Substitutions in a minibinder against the TNT 1-94 Pol polyprotein

The target was the retrovirus-related Pol polyprotein from transposon TNT 1-94 of rosids.

Target sequence, possibly a single domain: MKKKYQGTTRAKRQQLQLLRSEFETLRMKSGELVTDYFSQTMAIVNKMRIHDNKTEDVTIVEKILRSMTPKFNFVVCSIGKSNDIDELSIDELQSSLLIHEHKINKQGK

Starting binder sequence: SMNEEKLRALVEKTSAILREKGVDENEIKAFERLLLSPNDYLVNDALAFLFRAMRKFDKKTQRELLDILEEILKVKQKIAAERAAKAKKQ

Predicted complex (target, then binder):
């Protein structure tokens, strides 16, 4: 009983480490849509949270901000200035990035 | 040029704050090289570093760094426009 539970705890911890590595490696790709990037990021976050990871929303928001492609450089600065990143929701961040993405795509077409 | 002098001053102002907050000098020098680059992807790497480094700073310092960074980005756009105009004349 004790060894089984300790082994299970070790396996969960190891899987969480792999998910954290995947989370840090994932960045928005050139030409990728904001929606697609958020979907991939949240899939990893949800898996981490199943394993009792208490990753705070501020950590996710900060990671997303530093993962944007160069065309978002000014809006990322603006978001960081206009908001307390600790209080910014992931949904609010996605909405702001989608608005800016739409403006870029409209100007480019 | 005047914009190039302004860029160097702004980058040094950023580096001074990072140094005061205890950021390693080698990391600061790497950040400066990335931020000064004309390559937007290298500038993006500098932004990523800055966001990560300033996470542990107080909100006043974070706001100050972001104010300077936004000004740096504006000055870099002016420098790029100046270089493009000069290249057309040649």
């Amino acid at each position: 009983m004790k060894k089984k539970y300790q082994g299970t705890t070790r396996a969960k911890r190891q899987q969480l480490q792999l998910l954290r590595s995947e989370f840090e490696t994932l960045r928005m790709k050139s030409g990728e849509l904001v929606t697609d990037y958020f979907s991939q990021t949240m899939a990893i976050v949800n898996k981490m949270r199943i394993h009792d990871n208490k990753t705070e929303d501020v950590t996710i928001v900060e990671k997303i901000l530093r993962s944007m492609t160069p065309k978002f450089n000014f809006v990322v600065c603006s978001i960081g200035k206009s908001n307390d990143i600790d209080e910014l929701s992931i949904d609010e961040l996605q909405s702001s990035l989608l608005i800016h993405e739409h403006k870029i795509n409209k100007q480019g077409k | 040029s005047m914009n190039e002098e302004k860029l160097r001053a702004l980058v040094e102002k950023t580096s001074a704050i990072l140094r005061e907050k205890g950021v390693d000098e080698n990391e600061i020098k790497a950040f400066e090289r990335l931020l000064l680059s004309p390559n937007d992807y290298l500038v993006n790497d500098a932004l990523a570093f800055l966001f990560r480094a300033m996470r542990k700073f107080d909100k006043k310092t974070q706001r100050e760094l972001l104010d300077i960074l936004e000004e740096i980005l504006k000055v870099k756009q002016k420098i790029a426009a100046e270089r493009a105009a000069k290249a057309k004349k040649q």

All structures and binding outcomes described here were predicted by computation rather than measured.

The first mutant combined Arg52Glu in helix 3 of the binder with Gln77Glu in helix 4. Arg52 had lain near the like-charged target Arg66, and Gln77 had rested against target Phe74. The pair was predicted to destabilize the complex strongly. No reliable binding arrangement emerged, so the loss could not be traced to either substitution, and the starting design remained the parent sequence.

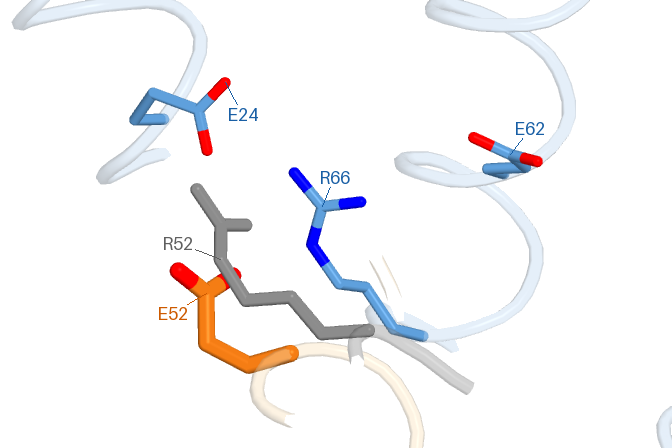
Binder substitution Arg52Glu, with the old side chain in gray, the new one in orange, and target Glu24, Glu62 and Arg66 in blue. Here and below, any dashes link polar atoms that lie close in one sampled model; the text counts only contacts that most of the models share.

Leu66Tyr replaced a helix 4 leucine that touched target Gly80 and Lys81. Predicted stability was essentially unchanged, and the substitution was not kept. Tyrosine met the same two residues, suggesting that this pose had room for a ring but gained little from it.

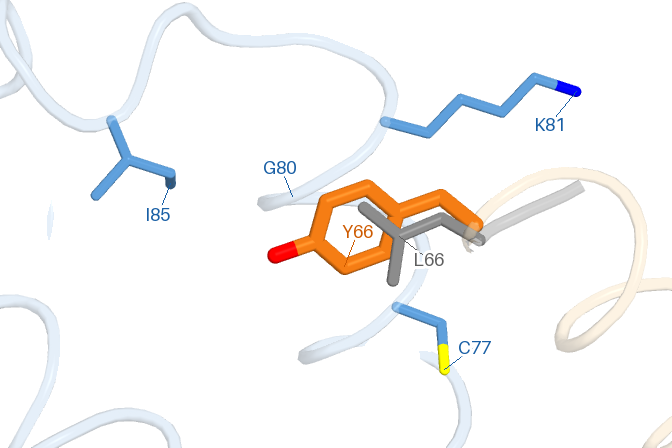
Leu66Tyr beside target Cys77, Gly80, Lys81 and Ile85.

Lys59Glu reversed the charge of a helix 4 lysine that formed a salt bridge with target Asp84. It was predicted to destabilize the complex and was dropped. The mutant could not be placed on the target with confidence, although repulsion between glutamate and the acidic target loop was a plausible cause.

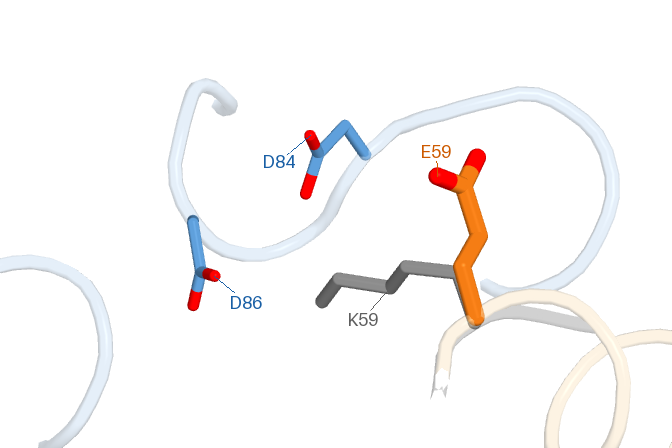
Lys59Glu, with the mutant overlaid on the earlier pose, near target Asp84 and Asp86.

The next mutant carried Glu5Ala in helix 1 and Asp45Glu in helix 3. Glu5 had made no persistent contact with the target, whereas Asp45 had paired with target Arg27. Together the substitutions were predicted to stabilize the complex, and both entered the parent sequence. Ala5 likewise lacked a lasting contact, Glu45 kept the salt bridge, and binder Tyr41 and Asn44 gained hydrogen bonds to target Ser30 and Arg27, respectively. The longer acidic side chain may have let its neighbors settle more favorably, but neither substitution was tested alone.

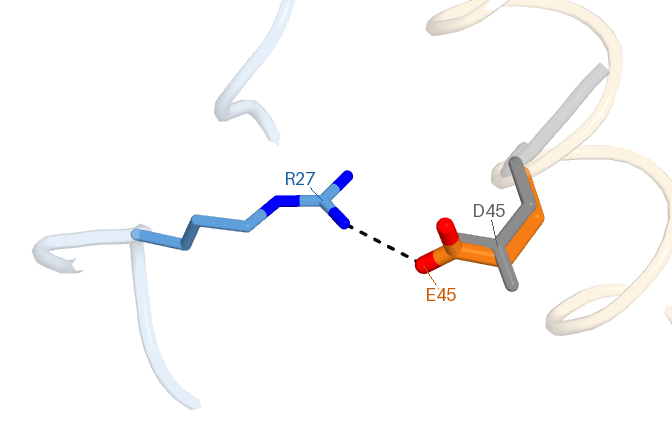
Asp45Glu opposite target Arg27.

Arg63Gln and Lys74Arg were introduced together in helix 4, where Arg63 had leaned on target Lys81 and Lys74 on target Phe74. The prediction was a destabilized complex, and neither was retained. Gln63 only grazed target Gly80 and Lys81, while Arg74 stayed against target Phe74. Reduced packing by the shorter glutamine may have contributed, though the two effects could not be separated.

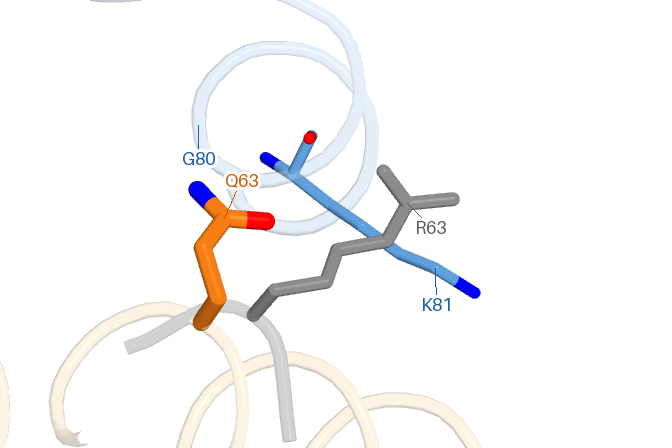
Arg63Gln near target Gly80 and Lys81.

Glu45Lys placed a positive charge at the helix 3 position that bridged to target Arg27. This substitution was predicted to destabilize the complex severely and was discarded. Lys45 found no lasting partner, and binder Glu70 lost its packing against target Lys81. Since both aspartate and glutamate had paired with the arginine, the likely cause was the exchange of attraction for repulsion.

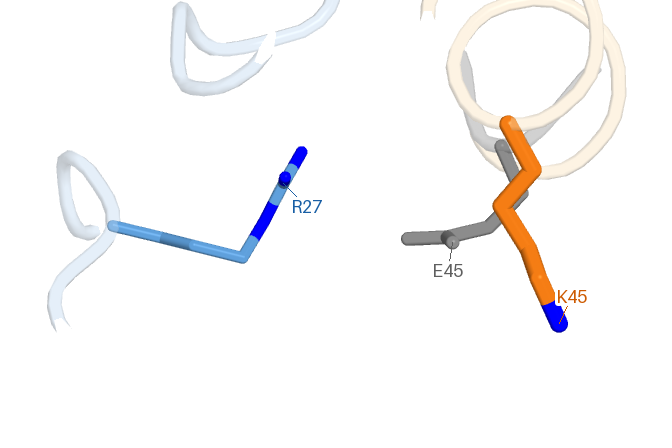
Glu45Lys opposite target Arg27.

Leu47Asn put a polar amide in place of a helix 3 leucine that lay against target Asn73. It was predicted to stabilize the complex and was carried forward. Asn47 formed a hydrogen bond to the backbone of target Asn73 and contacted target Val76. Nearby, binder Val43 reached target Asn73 and binder Asn44 gained contacts with target Met68 and Thr69, while the hydrogen bonds to target Ser30 and Arg27 disappeared. A backbone hydrogen bond, which a leucine side chain cannot make, probably helped seat the helix in an adjusted position.

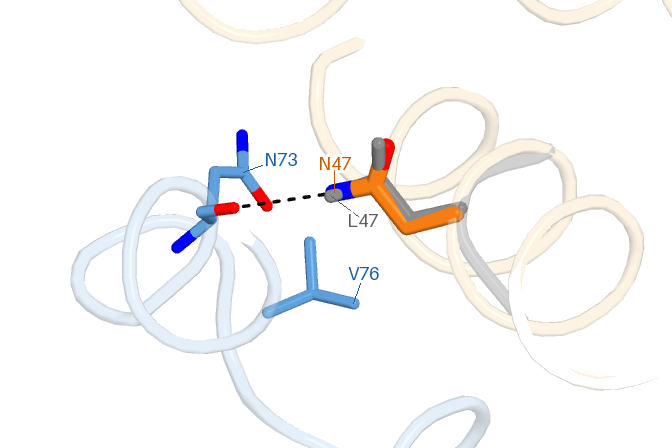
Leu47Asn, with the old binder overlaid on the new pose, beside target Asn73 and Val76.

Ala48Ile and Phe51Tyr altered adjacent turns of helix 3. Ala48 had touched target Leu65 and Arg66, and Phe51 had sat among target Val61, Leu65, Val76, Ile85 and Leu88. A large destabilization was predicted, so the parent sequence stood. Ile48 additionally reached target Glu62, and Tyr51 hydrogen-bonded to the backbone of target Val76 and Cys77 while lying against Gly80 and Ile85. Binder Asn47 lost its backbone hydrogen bond. The hydroxyl may have drawn the ring out of its hydrophobic pocket, or the branched isoleucine may have displaced the helix.

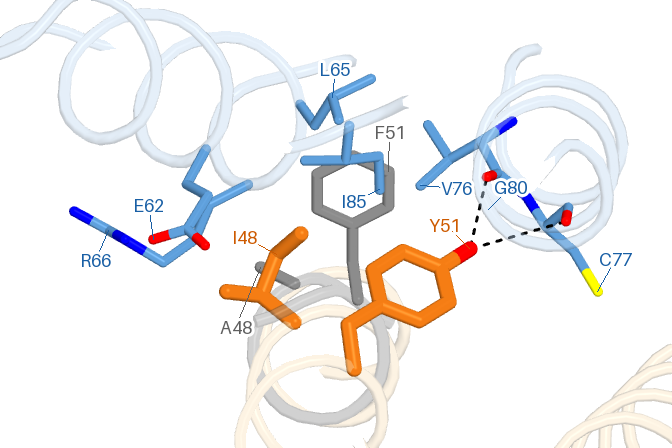
Phe51Tyr and Ala48Ile among target Glu62, Leu65, Arg66, Val76, Cys77, Gly80 and Ile85.

Arg55Lys in helix 3 was paired with Leu73Met in helix 4. Arg55 had contacted target Val58 and hydrogen-bonded to the backbone of target Asp86, while Leu73 had touched target Phe74. The combination was predicted to destabilize the complex greatly and was set aside. Met73 preserved the phenylalanine contact, but Lys55 lay against target Glu62 instead of its former partners. Lysine lacks the reach and branched hydrogen-bonding group of arginine, which could explain the loss, although a contribution from methionine was not excluded.

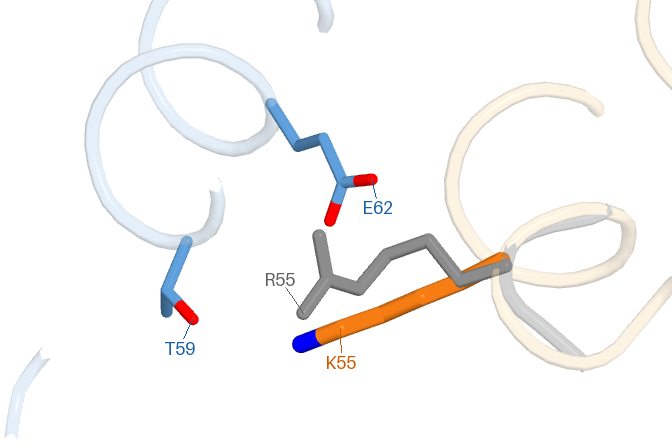
Arg55Lys, with the old binder overlaid on the new pose, near target Thr59 and Glu62.

Leu66Gln changed the helix 4 leucine, which in this parent sequence rested on target Gly80. The complex was predicted to be strongly destabilized, and leucine was retained. Gln66 contacted target Lys81 instead, and binder Val43 and Asn44 lost the contacts acquired with Leu47Asn. Glycine leaves a shallow surface on a helix, which a nonpolar leucine probably covered better than an amide.

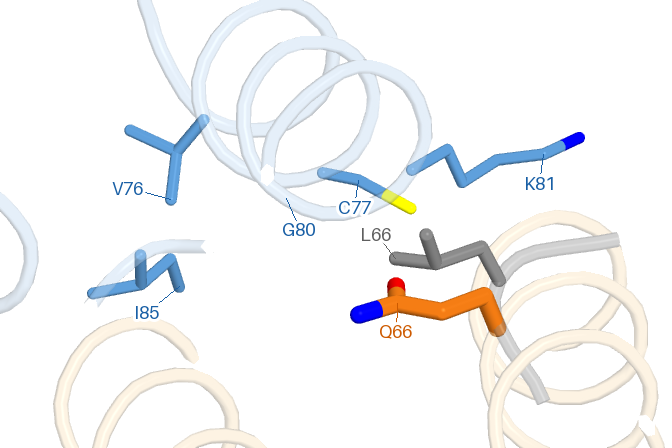
Leu66Gln beside target Val76, Cys77, Gly80, Lys81 and Ile85.

Leu66Tyr was then made in the current parent sequence, again replacing the leucine over target Gly80. This time it was predicted to destabilize the complex strongly, and it was not adopted. Tyrosine touched target Gly80 and Lys81 as before, but binder Val43 and Asn44 lost contacts with target Asn73, Met68 and Thr69. A ring tolerated in the starting design apparently did not suit the arrangement reached after Leu47Asn.

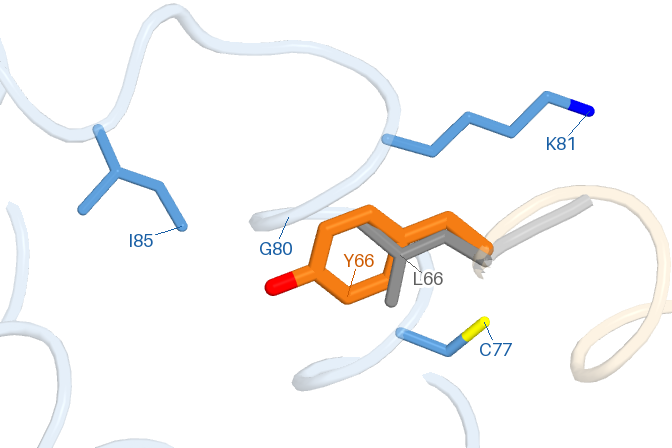
Leu66Tyr, with the old binder overlaid on the new pose, beside target Cys77, Gly80, Lys81 and Ile85.

Ala48Glu introduced an acid where the helix 3 alanine met target Leu65 and Arg66. The predicted destabilization was large, and alanine stayed. Glu48 touched target Arg66 without forming a salt bridge and no longer reached Leu65, while the same contacts of binder Val43 and Asn44 were lost. Close approach by a small side chain seemed to matter more here than an opposite charge.

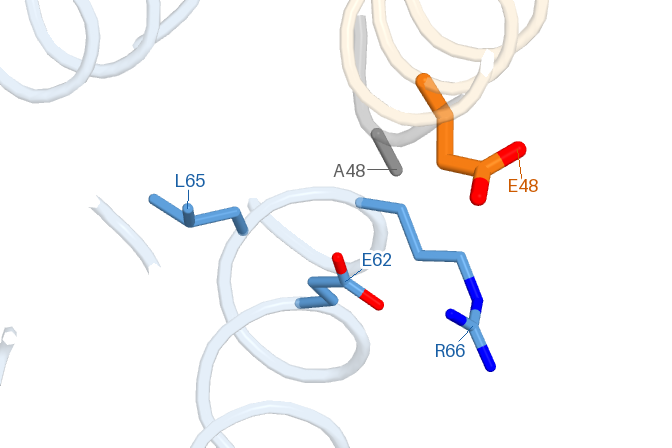
Ala48Glu facing target Glu62, Leu65 and Arg66.

Lys59Met exchanged the helix 4 lysine, now paired with target Asp86, for an uncharged residue of similar length. It was predicted to destabilize the complex sharply and was rejected. Met59 lay against target Asp84 with no salt bridge, and binder Val43 and Asn44 again lost contacts. Taken with Lys59Glu, this suggested that the acidic loop called for a positive charge.

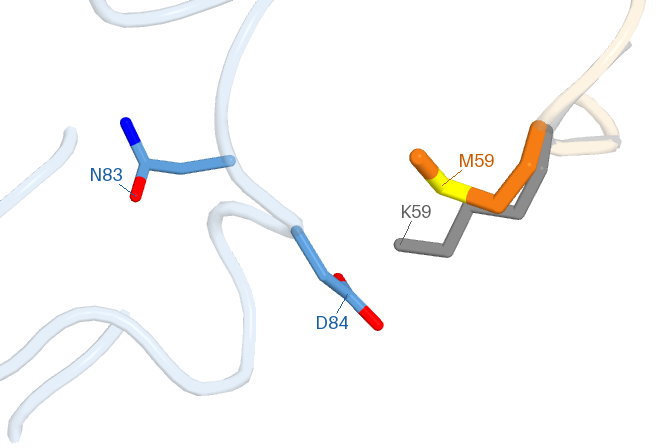
Lys59Met, with the old binder overlaid on the new pose, near target Asn83 and Asp84.

Arg63Tyr replaced a helix 4 arginine that at this stage only brushed target Lys81. It was predicted to leave stability about the same, and the parent sequence was kept. Tyr63 made only glancing contact with target Gly80 and Lys81, consistent with a position at the rim of the interface.

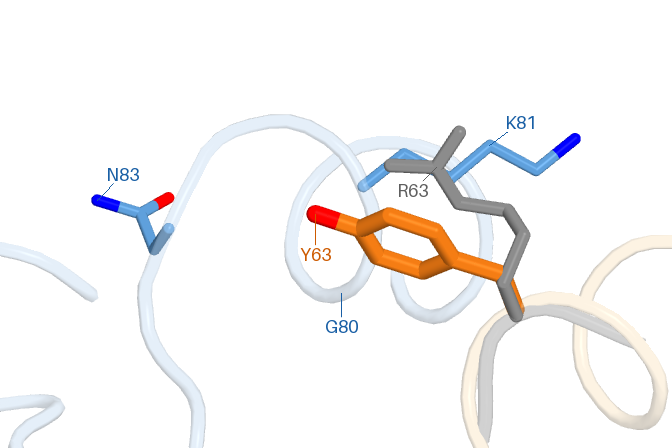
Arg63Tyr near target Gly80, Lys81 and Asn83.

Asn44Ala shortened a helix 3 residue that touched target Met68 and hydrogen-bonded to the backbone of Met68 and Thr69. The substitution was predicted to stabilize the complex and joined the parent sequence. Ala44 rested against target Arg66, with no other contact changes. The contacts alone did not explain the gain. Alanine favors helices and is less costly to remove from water than an amide, which may have outweighed the lost hydrogen bonds.

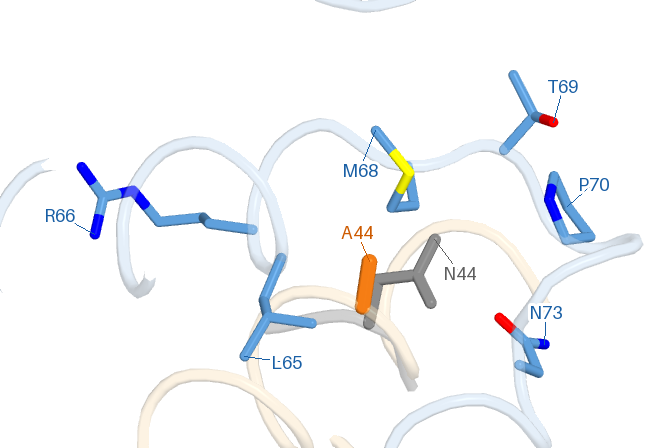
Asn44Ala among target Leu65, Arg66, Met68, Thr69, Pro70 and Asn73.

Lys74Phe placed an aromatic ring at a helix 4 site already touching target Phe74. No appreciable change in stability was predicted, and lysine was retained. The new ring kept that contact, while binder Phe51 and Leu66 picked up target Gly80 and Lys81, respectively, and binder Glu45 left target Arg66. The aliphatic part of lysine may already have supplied the useful packing.

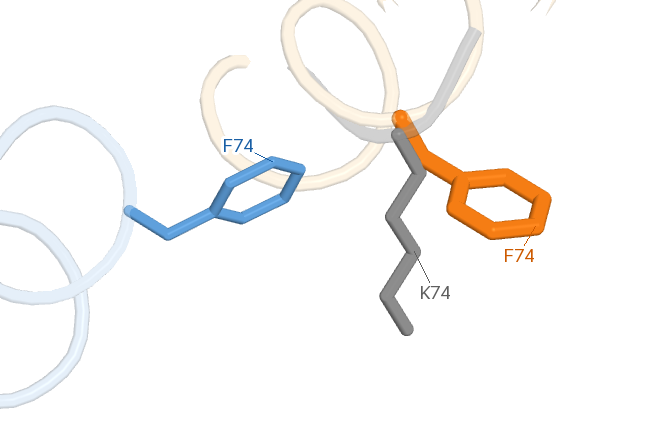
Binder Lys74Phe beside target Phe74.

Arg63Trp replaced the helix 4 arginine lying against target Lys81. The mutant was predicted neither to stabilize nor to destabilize the complex appreciably and was not carried forward. Trp63 kept the lysine contact, although binder Arg55 lost its interactions with target Ile85 and Asp86. As with tyrosine, the rim seemed to accept a large ring without net benefit.

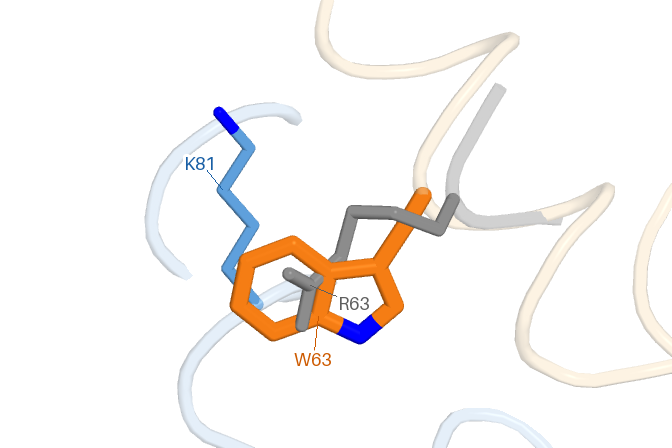
Arg63Trp beside target Lys81.

Leu66His substituted the helix 4 leucine, which now contacted target Val76 and Gly80. It was predicted to destabilize the complex strongly and was discarded. His66 touched target Gly80 and Lys81 but not Val76, and binder Gln62 lost a hydrogen bond to target Asp86. Like glutamine and tyrosine after Leu47Asn, histidine reached toward target Lys81, suggesting that leucine better matched the shape and nonpolar character of this site.

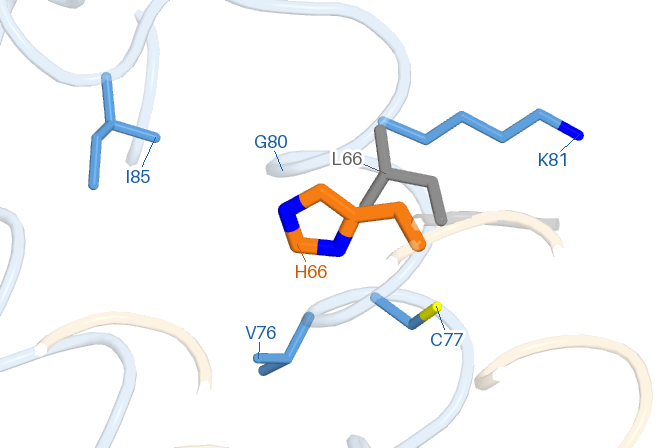
Leu66His beside target Val76, Cys77, Gly80, Lys81 and Ile85.

The best design carried Glu5Ala, Asn44Ala, Asp45Glu and Leu47Asn. Together these were predicted to stabilize the complex greatly relative to the start, and the interface was modelled with confidence.

Final binder sequence: SMNEAKLRALVEKTSAILREKGVDENEIKAFERLLLSPNDYLVAEANAFLFRAMRKFDKKTQRELLDILEEILKVKQKIAAERAAKAKKQ

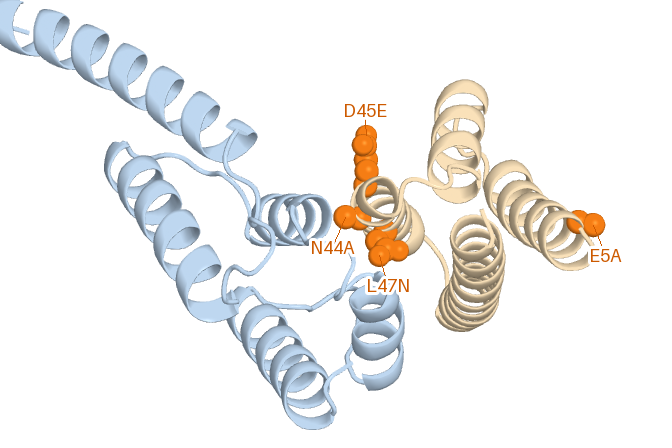
The whole final complex, with the target in pale blue, the binder in pale orange and side chains that differ from the start as orange spheres.

Overall, the predictions favored a binder that engaged this target through helices 3 and 4. On helix 3, they favored alanine at positions 44 and 48, against the target surface formed by Leu65 and Arg66, and asparagine at 47 to bond with the backbone of target Asn73. Binder Phe51 occupied the hydrophobic pocket of target Val61, Leu65, Ile85 and Leu88. An acid was preferred at position 45, which paired with target Arg27 in earlier models and lay against target Arg66 in the final one. Binder Arg52 bridged to target Glu62, and binder Arg55 bonded to the backbone of target Ile85 and Asp86, although positions 51, 52 and 55 were varied only in double mutants.

On helix 4, the predictions favored a positive charge at position 59, facing target Asp84 and Asp86, and leucine at 66, over target Val76 and Gly80. Binder Asp67 and Glu70, which were never varied, paired with target Lys81, while binder Leu73, Lys74 and Gln77 gathered around target Phe74. Aromatic residues at 63 and 74 were tolerated without predicted gain. The predictions disfavored lysine at 45, glutamate at 48, loss of the positive charge at 59, and glutamine, histidine or tyrosine at 66 once Asn47 was present. They also disfavored the pairs Arg52Glu with Gln77Glu, Ala48Ile with Phe51Tyr, Arg55Lys with Leu73Met and, less strongly, Arg63Gln with Lys74Arg.